The target is a CENP-V/GFA domain-containing protein from Alphaproteobacteria.

Target sequence: MMIRGRCHCGAQRFSAPAPDSVTECDCSICSRRGGLWAYYDPAEVTLETTPETLAAYQWGDRMMTFHHCQTCGCSVFNDAPAWTREDGVDMPARIILNARLFEDFDLAAAPVRRIDGRSPPPLAS

Starting binder sequence: QEEEERRVYLHFLFAFLTDSDLERLYRNGGEFSLRAKIKGQPYDVRIARDDDGDYRMFLRRRR

Computed backbone of the complex, before any changes:
């Protein structure tokens, strides 16, 4: 089922399937931006953006792009390139939506996967 | 000569790493390496803690 999202001013919009869970990361950039991330194959997402006011930020290797609306400041989506790993594991490209921007999604009820961006999760015993 | 170390913030890890990779990271004291092509270019990839204490990927372009 496709649900819709938008930044506060409405200039940047998207549609995607409702996520099964959202991810919260506490690394240095995520802790400052406050996003709740939902991961998608690009084919699952329709972006209806206004390019003139959609800004991009890249840090470090510039492989991941963080997009925000210049008008209202909302973090909108991030993208990550595909990886072809030599160990035989292929990691496809991803569009990563800020689930806080979904209009018809009960975010408070969504399961949250919390990632400690400063240490790996503990192994299950 | 100009090998570039590049850093990618950890919140992409679920786009780049499996649960098995995360287990390896934990067992190896927060570091491990792999090889991959990204946007068609070959890289040596090291995942480790940086000076700020964040887990990041460090990319070195291979020839």
């Amino acid at each position: 089922m496709m649900i819709r999202g938008r930044c506060h001013c409405g200039a940047q919009r998207f549609s995607a399937p409702a996520p099964d869970s959202v991810t919260e990361c506490d690394c240095s950039i995520c802790s400052r931006r406050g996003g709740l991330w939902a991961y998608y194959d690009p084919a699952e997402v329709t972006l209806e953006t206004t390019p003139e006011t959609l800004a991009a930020y890249q840090w470090g290797d510039r492989m991941m792009t963080f997009h925000h609306c210049q008008t209202c400041g909302c973090s909108v989506f991030n993208d990550a390139p595909a990886w072809t790993r030599e160990d035989g594991v292929d990691m496809p490209a991803r569009i990563i939506l800020n689930a806080r921007l979904f209009e018809d999604f009960d975010l408070a009820a969504a399961p949250v996967r919390r990632i400690d961006g400063r240490s790996p999760p503990p192994l299950a015993s | 000569q100009e090998e570039e170390e590049r850093r990618v913030y950890l919140h992409f890890l679920f786009a780049f790493l499996t649960d098995s990779d995360l287990e390896r990271l934990y067992r190896n004291g927060g570091e491990f390496s792999l090889r991959a092509k990204i946007k068609g270019q070959p890289y040596d990839v090291r995942i480790a803690r940086d000076d700020d204490g964040d887990y990041r990927m460090f990319l070195r372009r291979r020839r």

Every structure and binding outcome here is computed rather than measured.

Problem 1. The binder receives p.Phe14Ala, p.Lys39Asp, p.Asp54Tyr and p.Leu59Ile. Its Phe14 touches target Arg113 and Ile115, Lys39 touches target Pro81, Asp54 hydrogen-bonds to target Ser28, and Leu59 grazes the target. Would you keep this variant or drop it?

Solution. Drop it; predicted binding suffers. No reliable pose emerges, so the contacts cannot single out a cause.

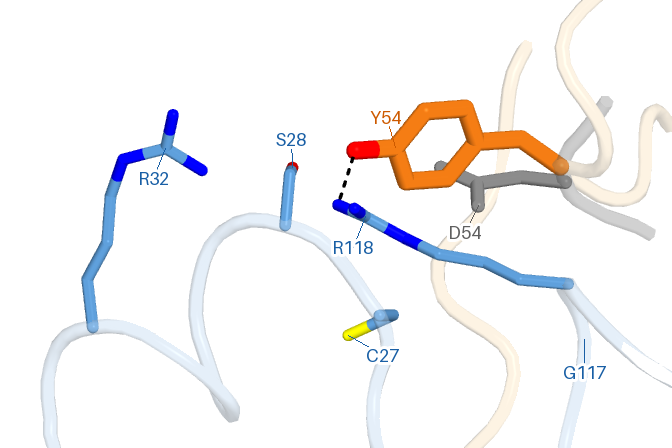
Binder edit p.Asp54Tyr (old side chain gray, new orange) with target Ser28 and Arg118 (blue). Here and below, any dashes link polar atoms that lie close in one sampled model; the text counts only contacts that most of the models share.

Problem 2. Binder Ile38, in strand 2, lies against target Met63 and Trp83. Does p.Ile38Tyr leave binding unchanged?

Solution. No, predicted binding goes up, making this the running best. Tyrosine keeps both contacts and adds target Pro81, its broad ring probably covering more of this hydrophobic patch.

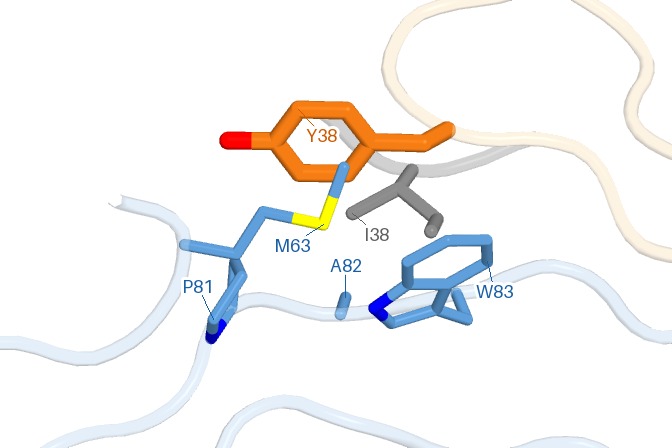
Edit p.Ile38Tyr with target Met63, Pro81 and Trp83.

Problem 3. This round combines p.Phe12Thr, p.Asp54Tyr and p.Met57Leu. Binder Phe12, in helix 1, touches target Met64 and Ala80; the others currently lack steady contacts. Does binding survive intact?

Solution. No, it weakens in the prediction. Binder Thr12 retains only target Met64, while Tyr54 reaches target Ser28 and Leu57 target Met63. Lost aromatic packing may matter in this setting, but no edit is isolated.

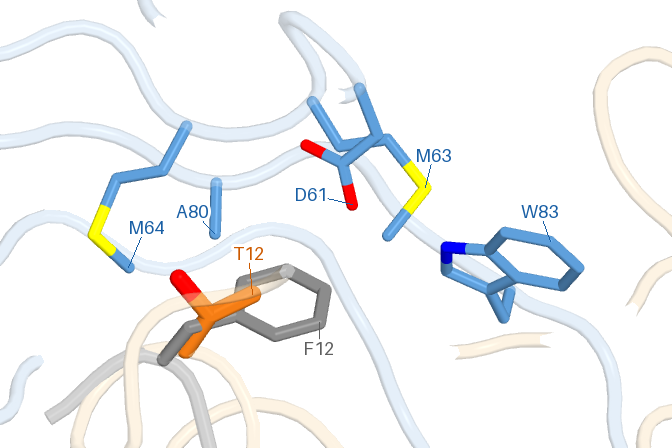
Edit p.Phe12Thr with target Met64 and Ala80.

Problem 4. Consider p.Ala15Tyr, p.Tyr55Arg and p.Arg62His. Binder Ala15 touches target Tyr39 and Arg94, Tyr55 grazes target Ile115, and Arg62 salt-bridges target Glu86. Does the variant lose affinity?

Solution. Yes, much predicted affinity is lost, and its placement becomes uncertain. Crowding at binder position 15 or loss of the salt bridge could contribute.

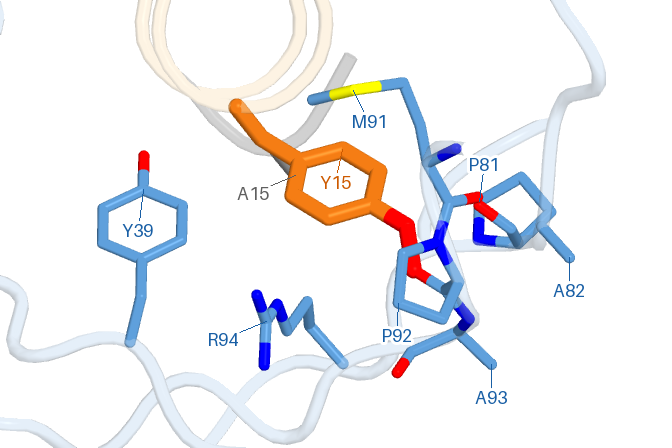
Edit p.Ala15Tyr with target Tyr39 and Arg94.

Problem 5. Binder loop residue Tyr9 contacts target Cys27, Ile29, Trp59 and Phe66. Is p.Tyr9Trp a help, a hindrance, or neither?

Solution. A hindrance to predicted binding. The larger ring may not fit, though without a dependable pose that is conjecture.

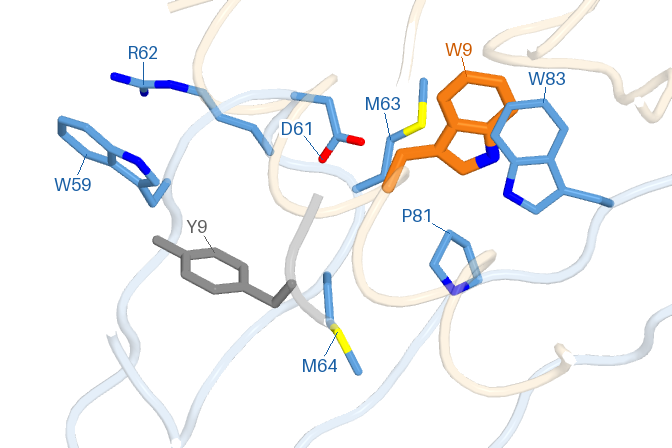
Edit p.Tyr9Trp, overlaid on the earlier pose, with target Trp59 and Asp61.

Problem 6. Take p.Tyr9Asp, p.Asp19Glu and p.Asp21Ile. Binder Tyr9 covers that same hydrophobic patch, while Asp19 and Asp21 in helix 2 salt-bridge target Arg113 and Arg85, respectively. Is the binder likely to become stickier?

Solution. No, it is predicted to be far less sticky, with no settled pose. Plausibly, charge is unwelcome on the patch, and isoleucine cannot replace a salt bridge.

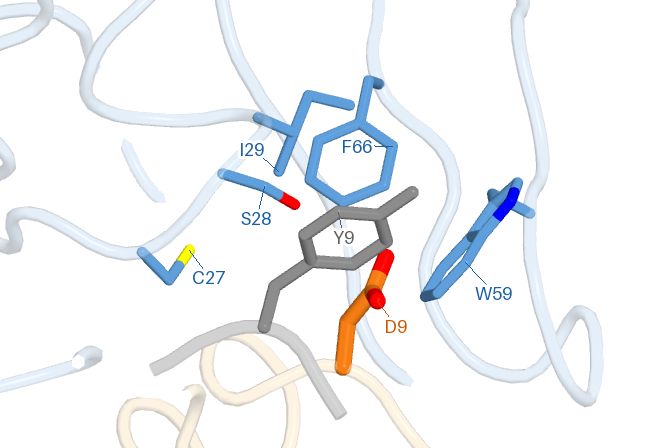
Edit p.Tyr9Asp with target Ile29, Trp59 and Phe66.

Problem 7. Next come p.Tyr9Thr, p.Leu10Phe and p.Phe16Leu. Binder Tyr9 sits as before; in helix 1, Leu10 touches target Cys25, Cys27 and Ile115, and Phe16 touches target Trp83. Would you keep this variant or drop it?

Solution. Keep it as the running best; predicted binding improves. Binder Thr9 loses only target Phe66, and Phe10 meets target Cys25, Ile115 and Gly117. Binder Leu16 retains target Trp83 and hydrogen-bonds through its backbone to target Arg85. Binder Arg6 and Arg7 gain hydrogen bonds to target Asp61's backbone, suggesting that the edits together reseat this segment.

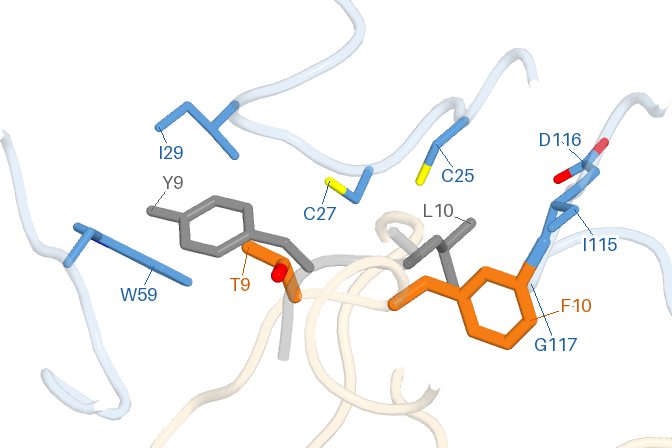
Edits p.Tyr9Thr and p.Leu10Phe with target Cys25, Trp59 and Ile115.

Problem 8. Binder Phe12 now touches target Asp61, Met63, Met64 and Trp83. Does p.Phe12Thr alone leave binding unchanged?

Solution. No, predicted binding goes up, and the edit is carried forward. Binder Thr12 touches target Met63 and hydrogen-bonds to target Asp61, while binder Thr9 trades packing for hydrogen bonds to target Trp59 and Asp61. This polar network probably explains the gain. In round 3, the same edit has different companions and no binder Thr9.

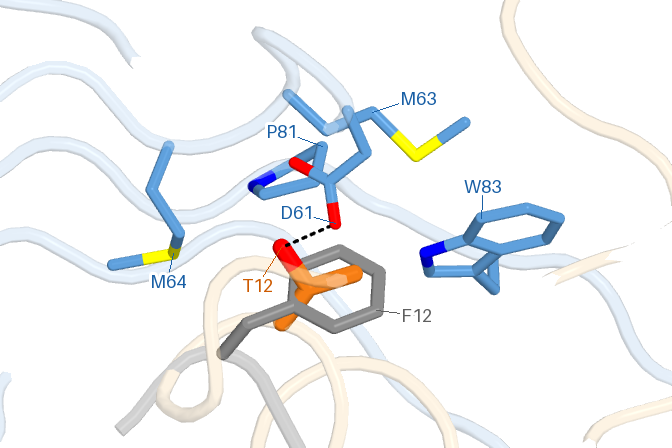
Edit p.Phe12Thr with target Asp61 and Met63.

Problem 9. Binder Asp54, in strand 4, has no steady target partner. Does binding survive p.Asp54Tyr intact?

Solution. No, modelled binding weakens. Tyrosine finds no steady partner either, and binder Thr9 loses its hydrogen bond to target Trp59. The local contacts do not explain the decline.

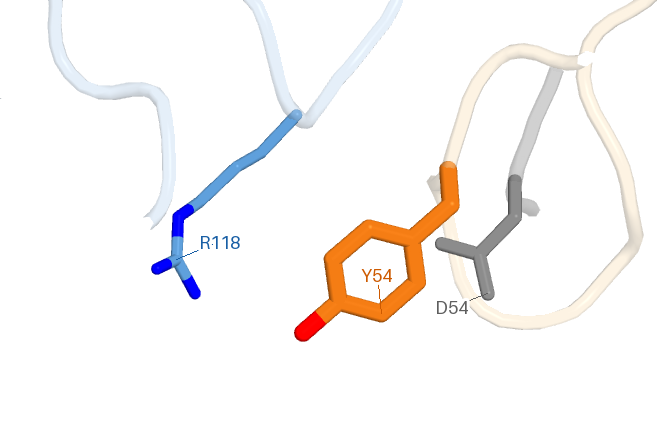
Edit p.Asp54Tyr with target Arg118.

Problem 10. This round makes p.Arg6Val, p.Val8Ala and p.Asp54Tyr. Binder Arg6 hydrogen-bonds to target Asp61's backbone and touches target Met63; Val8 and Asp54 make little contact. Does the variant lose affinity?

Solution. Yes, predicted affinity falls sharply, leaving no trustworthy pose. Valine cannot supply arginine's side-chain hydrogen bond, which is one possible cause.

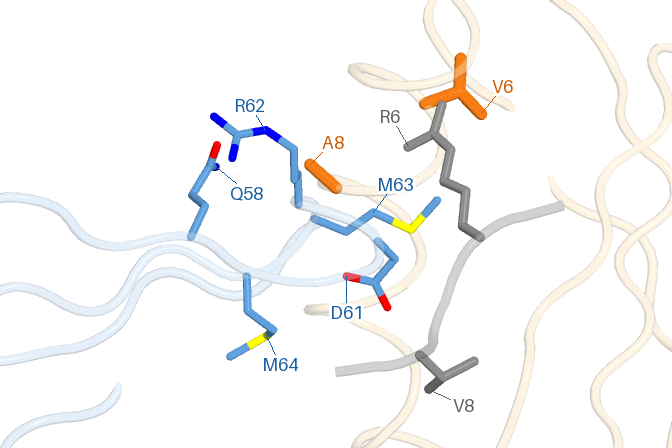
Edits p.Arg6Val and p.Val8Ala, overlaid on the earlier pose, with target Asp61 and Met63.

Problem 11. Consider p.Asp21Gln, p.Tyr38Phe, p.Arg49Lys and p.Asp54Ser. Binder Asp21 salt-bridges target Arg85; Tyr38 covers target Met63, Pro81 and Trp83; Arg49 hydrogen-bonds to target Arg118's backbone; Asp54 remains unpartnered. What is your verdict: help, hindrance, or neither?

Solution. A hindrance, as computed. Binder Phe38 keeps the ring's contacts, but Gln21 offers only a hydrogen bond, and Lys49 and Ser54 merely brush the target. Weaker polar pairing seems a likelier cause than the missing hydroxyl.

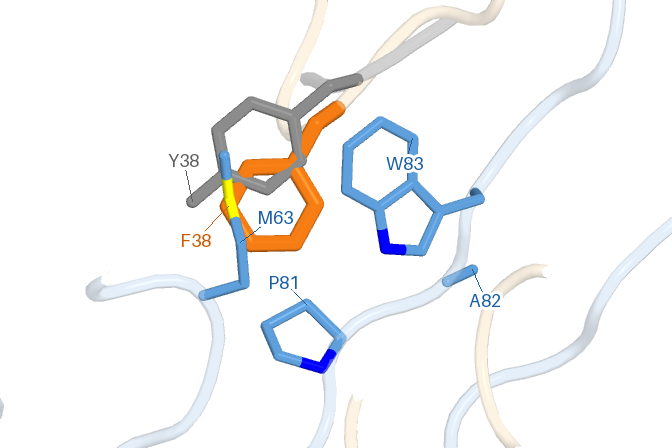
Edit p.Tyr38Phe with target Met63, Pro81 and Trp83.

Problem 12. Binder Phe14, in helix 1, rests against target Ile115. Is p.Phe14Tyr likely to make the binder stickier?

Solution. No, it is predicted to be much less sticky. Tyrosine adds contact with target Tyr39 and a hydrogen bond to target Arg113, but binder Thr9 loses its hydrogen bond to target Trp59. Accommodating the hydroxyl may disturb the neighboring loop.

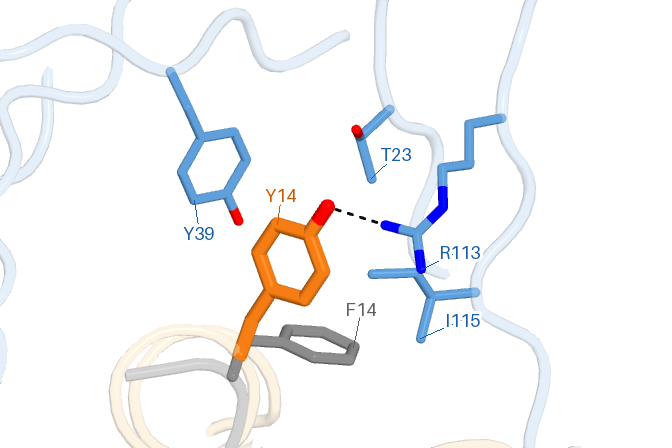
Edit p.Phe14Tyr with target Tyr39, Arg113 and Ile115.

Problem 13. Take p.Arg6Leu, p.Phe10Ser, p.His11Phe and p.Phe14Val. Binder Arg6 and Phe14 sit as before; Phe10 touches target Cys25, Cys27 and Gly117; His11 nestles among target residues including Trp37, Met64 and Phe66. Would you keep this variant or drop it?

Solution. Drop it; predicted binding suffers badly. Binder Phe11 and Val14 gain neighbors, but Ser10 hardly reaches the target, and Leu6 and Thr9 lack the earlier hydrogen bonds. Those losses probably outweigh the added packing.

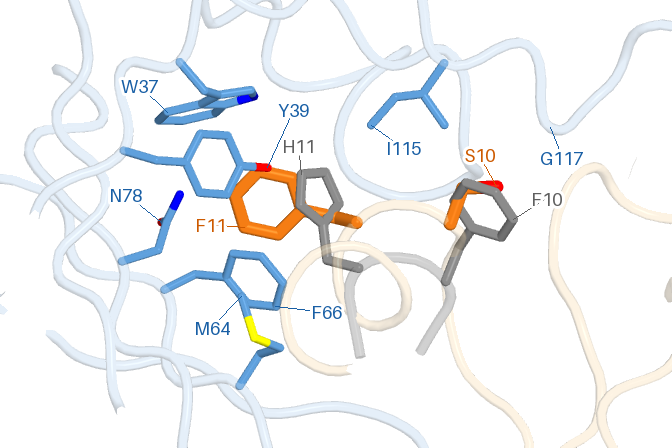
Edits p.His11Phe and p.Phe10Ser with target Trp37, Phe66 and Gly117.

Problem 14. Now come p.Phe14Val, p.Ala15Ser, p.Asp54Tyr and p.Tyr55Phe. Binder Phe14 touches target Ile115 and Ala15 touches target Pro81; the other two lack steady partners. Do these edits leave binding unchanged?

Solution. No, predicted binding goes up, and all four join the running best. Binder Val14 meets target Tyr39, Ser15 adds a hydrogen bond to target Trp83, Tyr54 rests on target Ser119 and Pro120, and Phe55 grazes target Ser119. The new bond and packing may cooperate. No edit earns individual credit, particularly as p.Asp54Tyr alone is unfavorable.

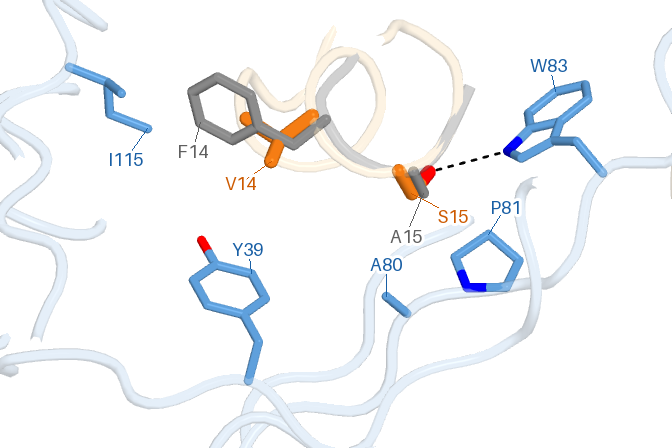
Edits p.Ala15Ser and p.Phe14Val with target Tyr39, Pro81 and Trp83.

Problem 15. Helix 1 receives p.Phe10Leu, p.Val14Gly and p.Ser15Asn. Binder Phe10 spans target Cys25, Cys27 and Ile115 through Gly117; Val14 and Ser15 hold the contacts just described. Does binding survive intact?

Solution. No, predicted binding weakens greatly. Binder Leu10 covers less, Gly14 leaves target Tyr39, and Asn15 touches target Ala80 without serine's hydrogen bond. These losses probably add up, and glycine may also loosen the helix.

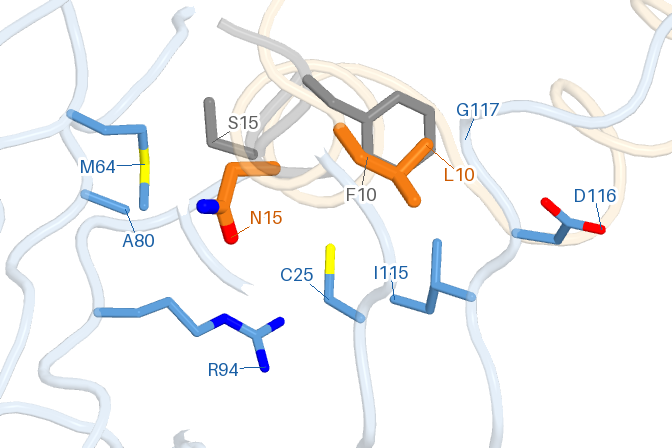
Edits p.Phe10Leu and p.Ser15Asn with target Cys25, Ala80 and Ile115.

Problem 16. Consider p.Arg7Leu, p.Val8Thr, p.Ala36Ser and p.Tyr54Ile. Binder Arg7 touches target Trp59 and pairs backbones with target Asp61; Val8 grazes both; Ala36 touches target Arg85; Tyr54 touches target Ser119 and Pro120. Does the variant lose affinity?

Solution. Yes, the predicted loss is large. The pose is too uncertain for contacts to explain why.

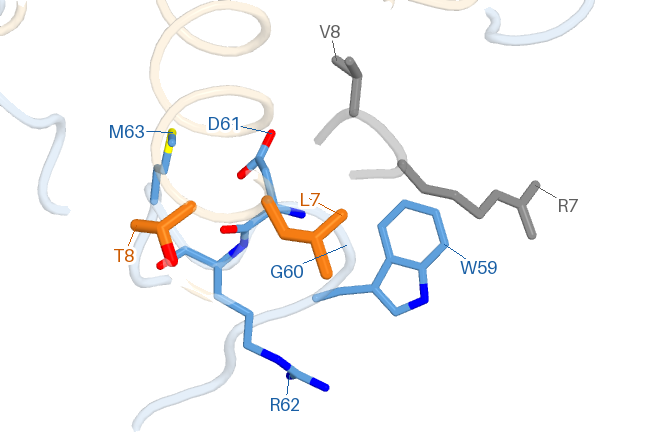
Edits p.Arg7Leu and p.Val8Thr, overlaid on the earlier pose, with target Trp59 and Asp61.

Problem 17. Binder Thr9 hydrogen-bonds to target Trp59 and Asp61 and touches target Met64 and Phe66. Is p.Thr9Ser a help, a hindrance, or neither?

Solution. A major hindrance to predicted binding. Serine touches target Trp59 without hydrogen-bonding to it, keeps the backbone bond to target Asp61, and loses the other packing. Threonine's methyl group probably fills space while orienting the hydroxyl.

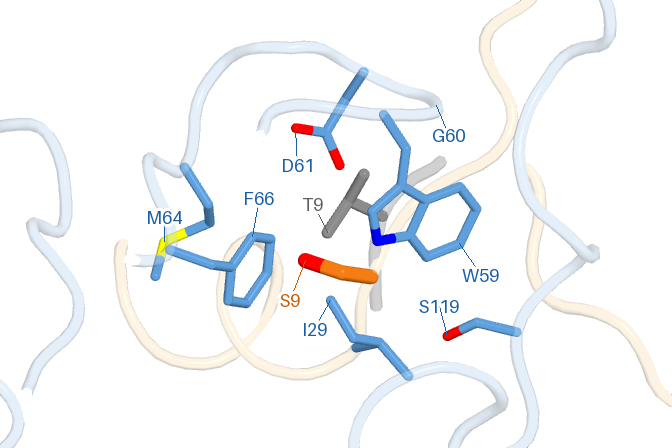
Edit p.Thr9Ser with target Trp59, Met64 and Phe66.

Problem 18. Take p.Val14Glu, p.Asp19Glu and p.Leu34Pro. Binder Val14 touches target Tyr39, Asp19 salt-bridges target Arg113, and Leu34 touches target Arg85. Is the binder likely to become stickier?

Solution. No, it is expected to be far less sticky. Binder Glu14 hydrogen-bonds to target Tyr39 and takes over the salt bridge, while Glu19 and Pro34 lose steady contact. The bridge merely moves, and proline may distort strand 2.

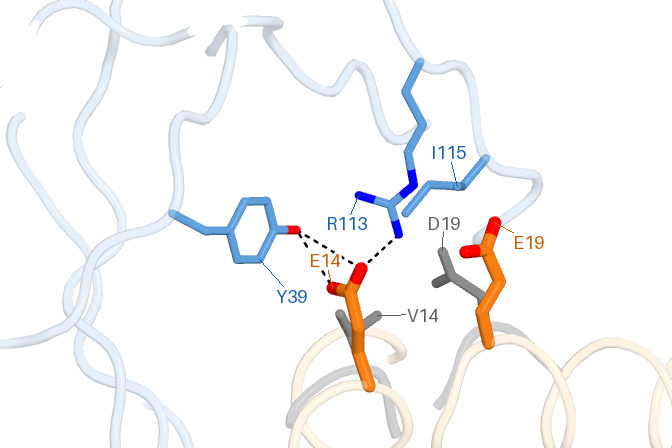
Edits p.Val14Glu and p.Asp19Glu with target Tyr39 and Arg113.

Problem 19. Binder Ser15 touches target Pro81 and hydrogen-bonds to target Trp83. Would you keep the p.Ser15Tyr variant or drop it?

Solution. Drop it; predicted binding suffers severely. Tyrosine instead contacts target Tyr39, Met64, Ala80, Arg94 and Ile96, while binder Thr9 loses its hydrogen bond to target Trp59 and contact with target Met64 and Phe66. The bulky ring probably displaces the helix and loop, consistent with round 4.

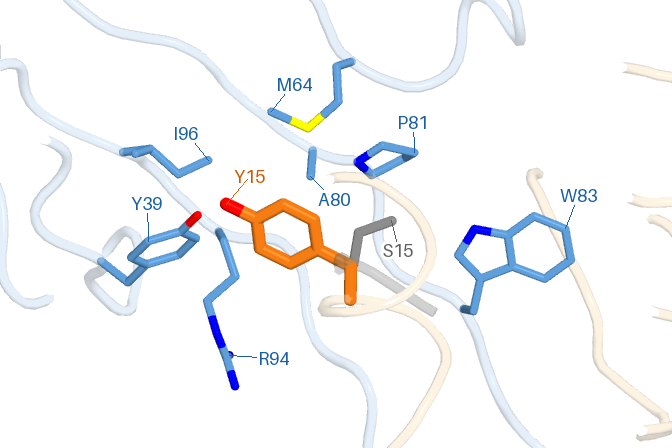
Edit p.Ser15Tyr with target Tyr39, Trp83 and Arg94.

The overall best design comes from round 14 and is predicted to bind far better than the start, with a confidently modelled interface. It carries p.Tyr9Thr, p.Leu10Phe, p.Phe12Thr, p.Phe14Val, p.Ala15Ser, p.Phe16Leu, p.Ile38Tyr, p.Asp54Tyr and p.Tyr55Phe.

Final binder sequence: QEEEERRVTFHTLVSLLTDSDLERLYRNGGEFSLRAKYKGQPYDVRIARDDDGYFRMFLRRRR

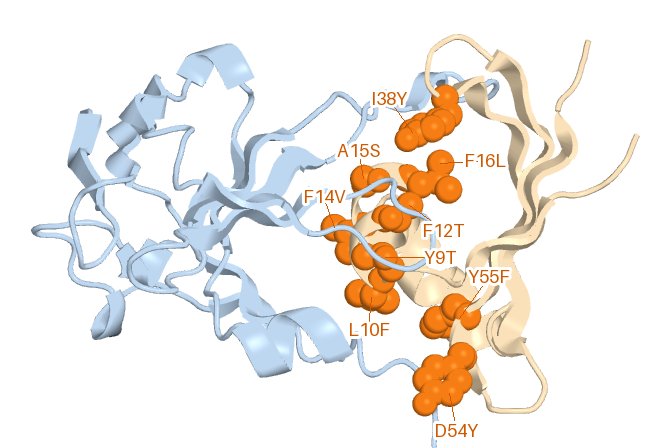
The final complex, with the target pale blue, the binder pale orange and side chains that differ from the start as orange spheres.

The predictions favor a closely fitted binder loop and first helix. Threonines at binder positions 9 and 12, supported by Arg6 and Arg7, form hydrogen bonds around target Trp59 and Asp61. The favored helix combines an aromatic ring at 10, histidine at 11, compact hydrophobic residues at 14 and 16, and a small hydroxyl-bearing residue at 15, although these choices are not individually isolated.

Elsewhere, the predictions favor an aromatic ring at binder position 38 over target Met63, Pro81 and Trp83. They also support retaining strand 2's backbone pairing with target Thr84 and Glu86, and the salt bridges from binder Asp19, Asp21 and Arg62 to target Arg113, Arg85 and Glu86, respectively. Tyrosine at binder position 54 is favored only alongside its round 14 companions.

They disfavor tryptophan or serine at binder position 9 and tyrosine at 14 or 15. Combined edits also cast doubt on charge at 9, smaller residues at 10, glycine in helix 1 and proline in strand 2. Above all, they argue against adding contacts at the expense of the hydrogen bonds around binder Thr9.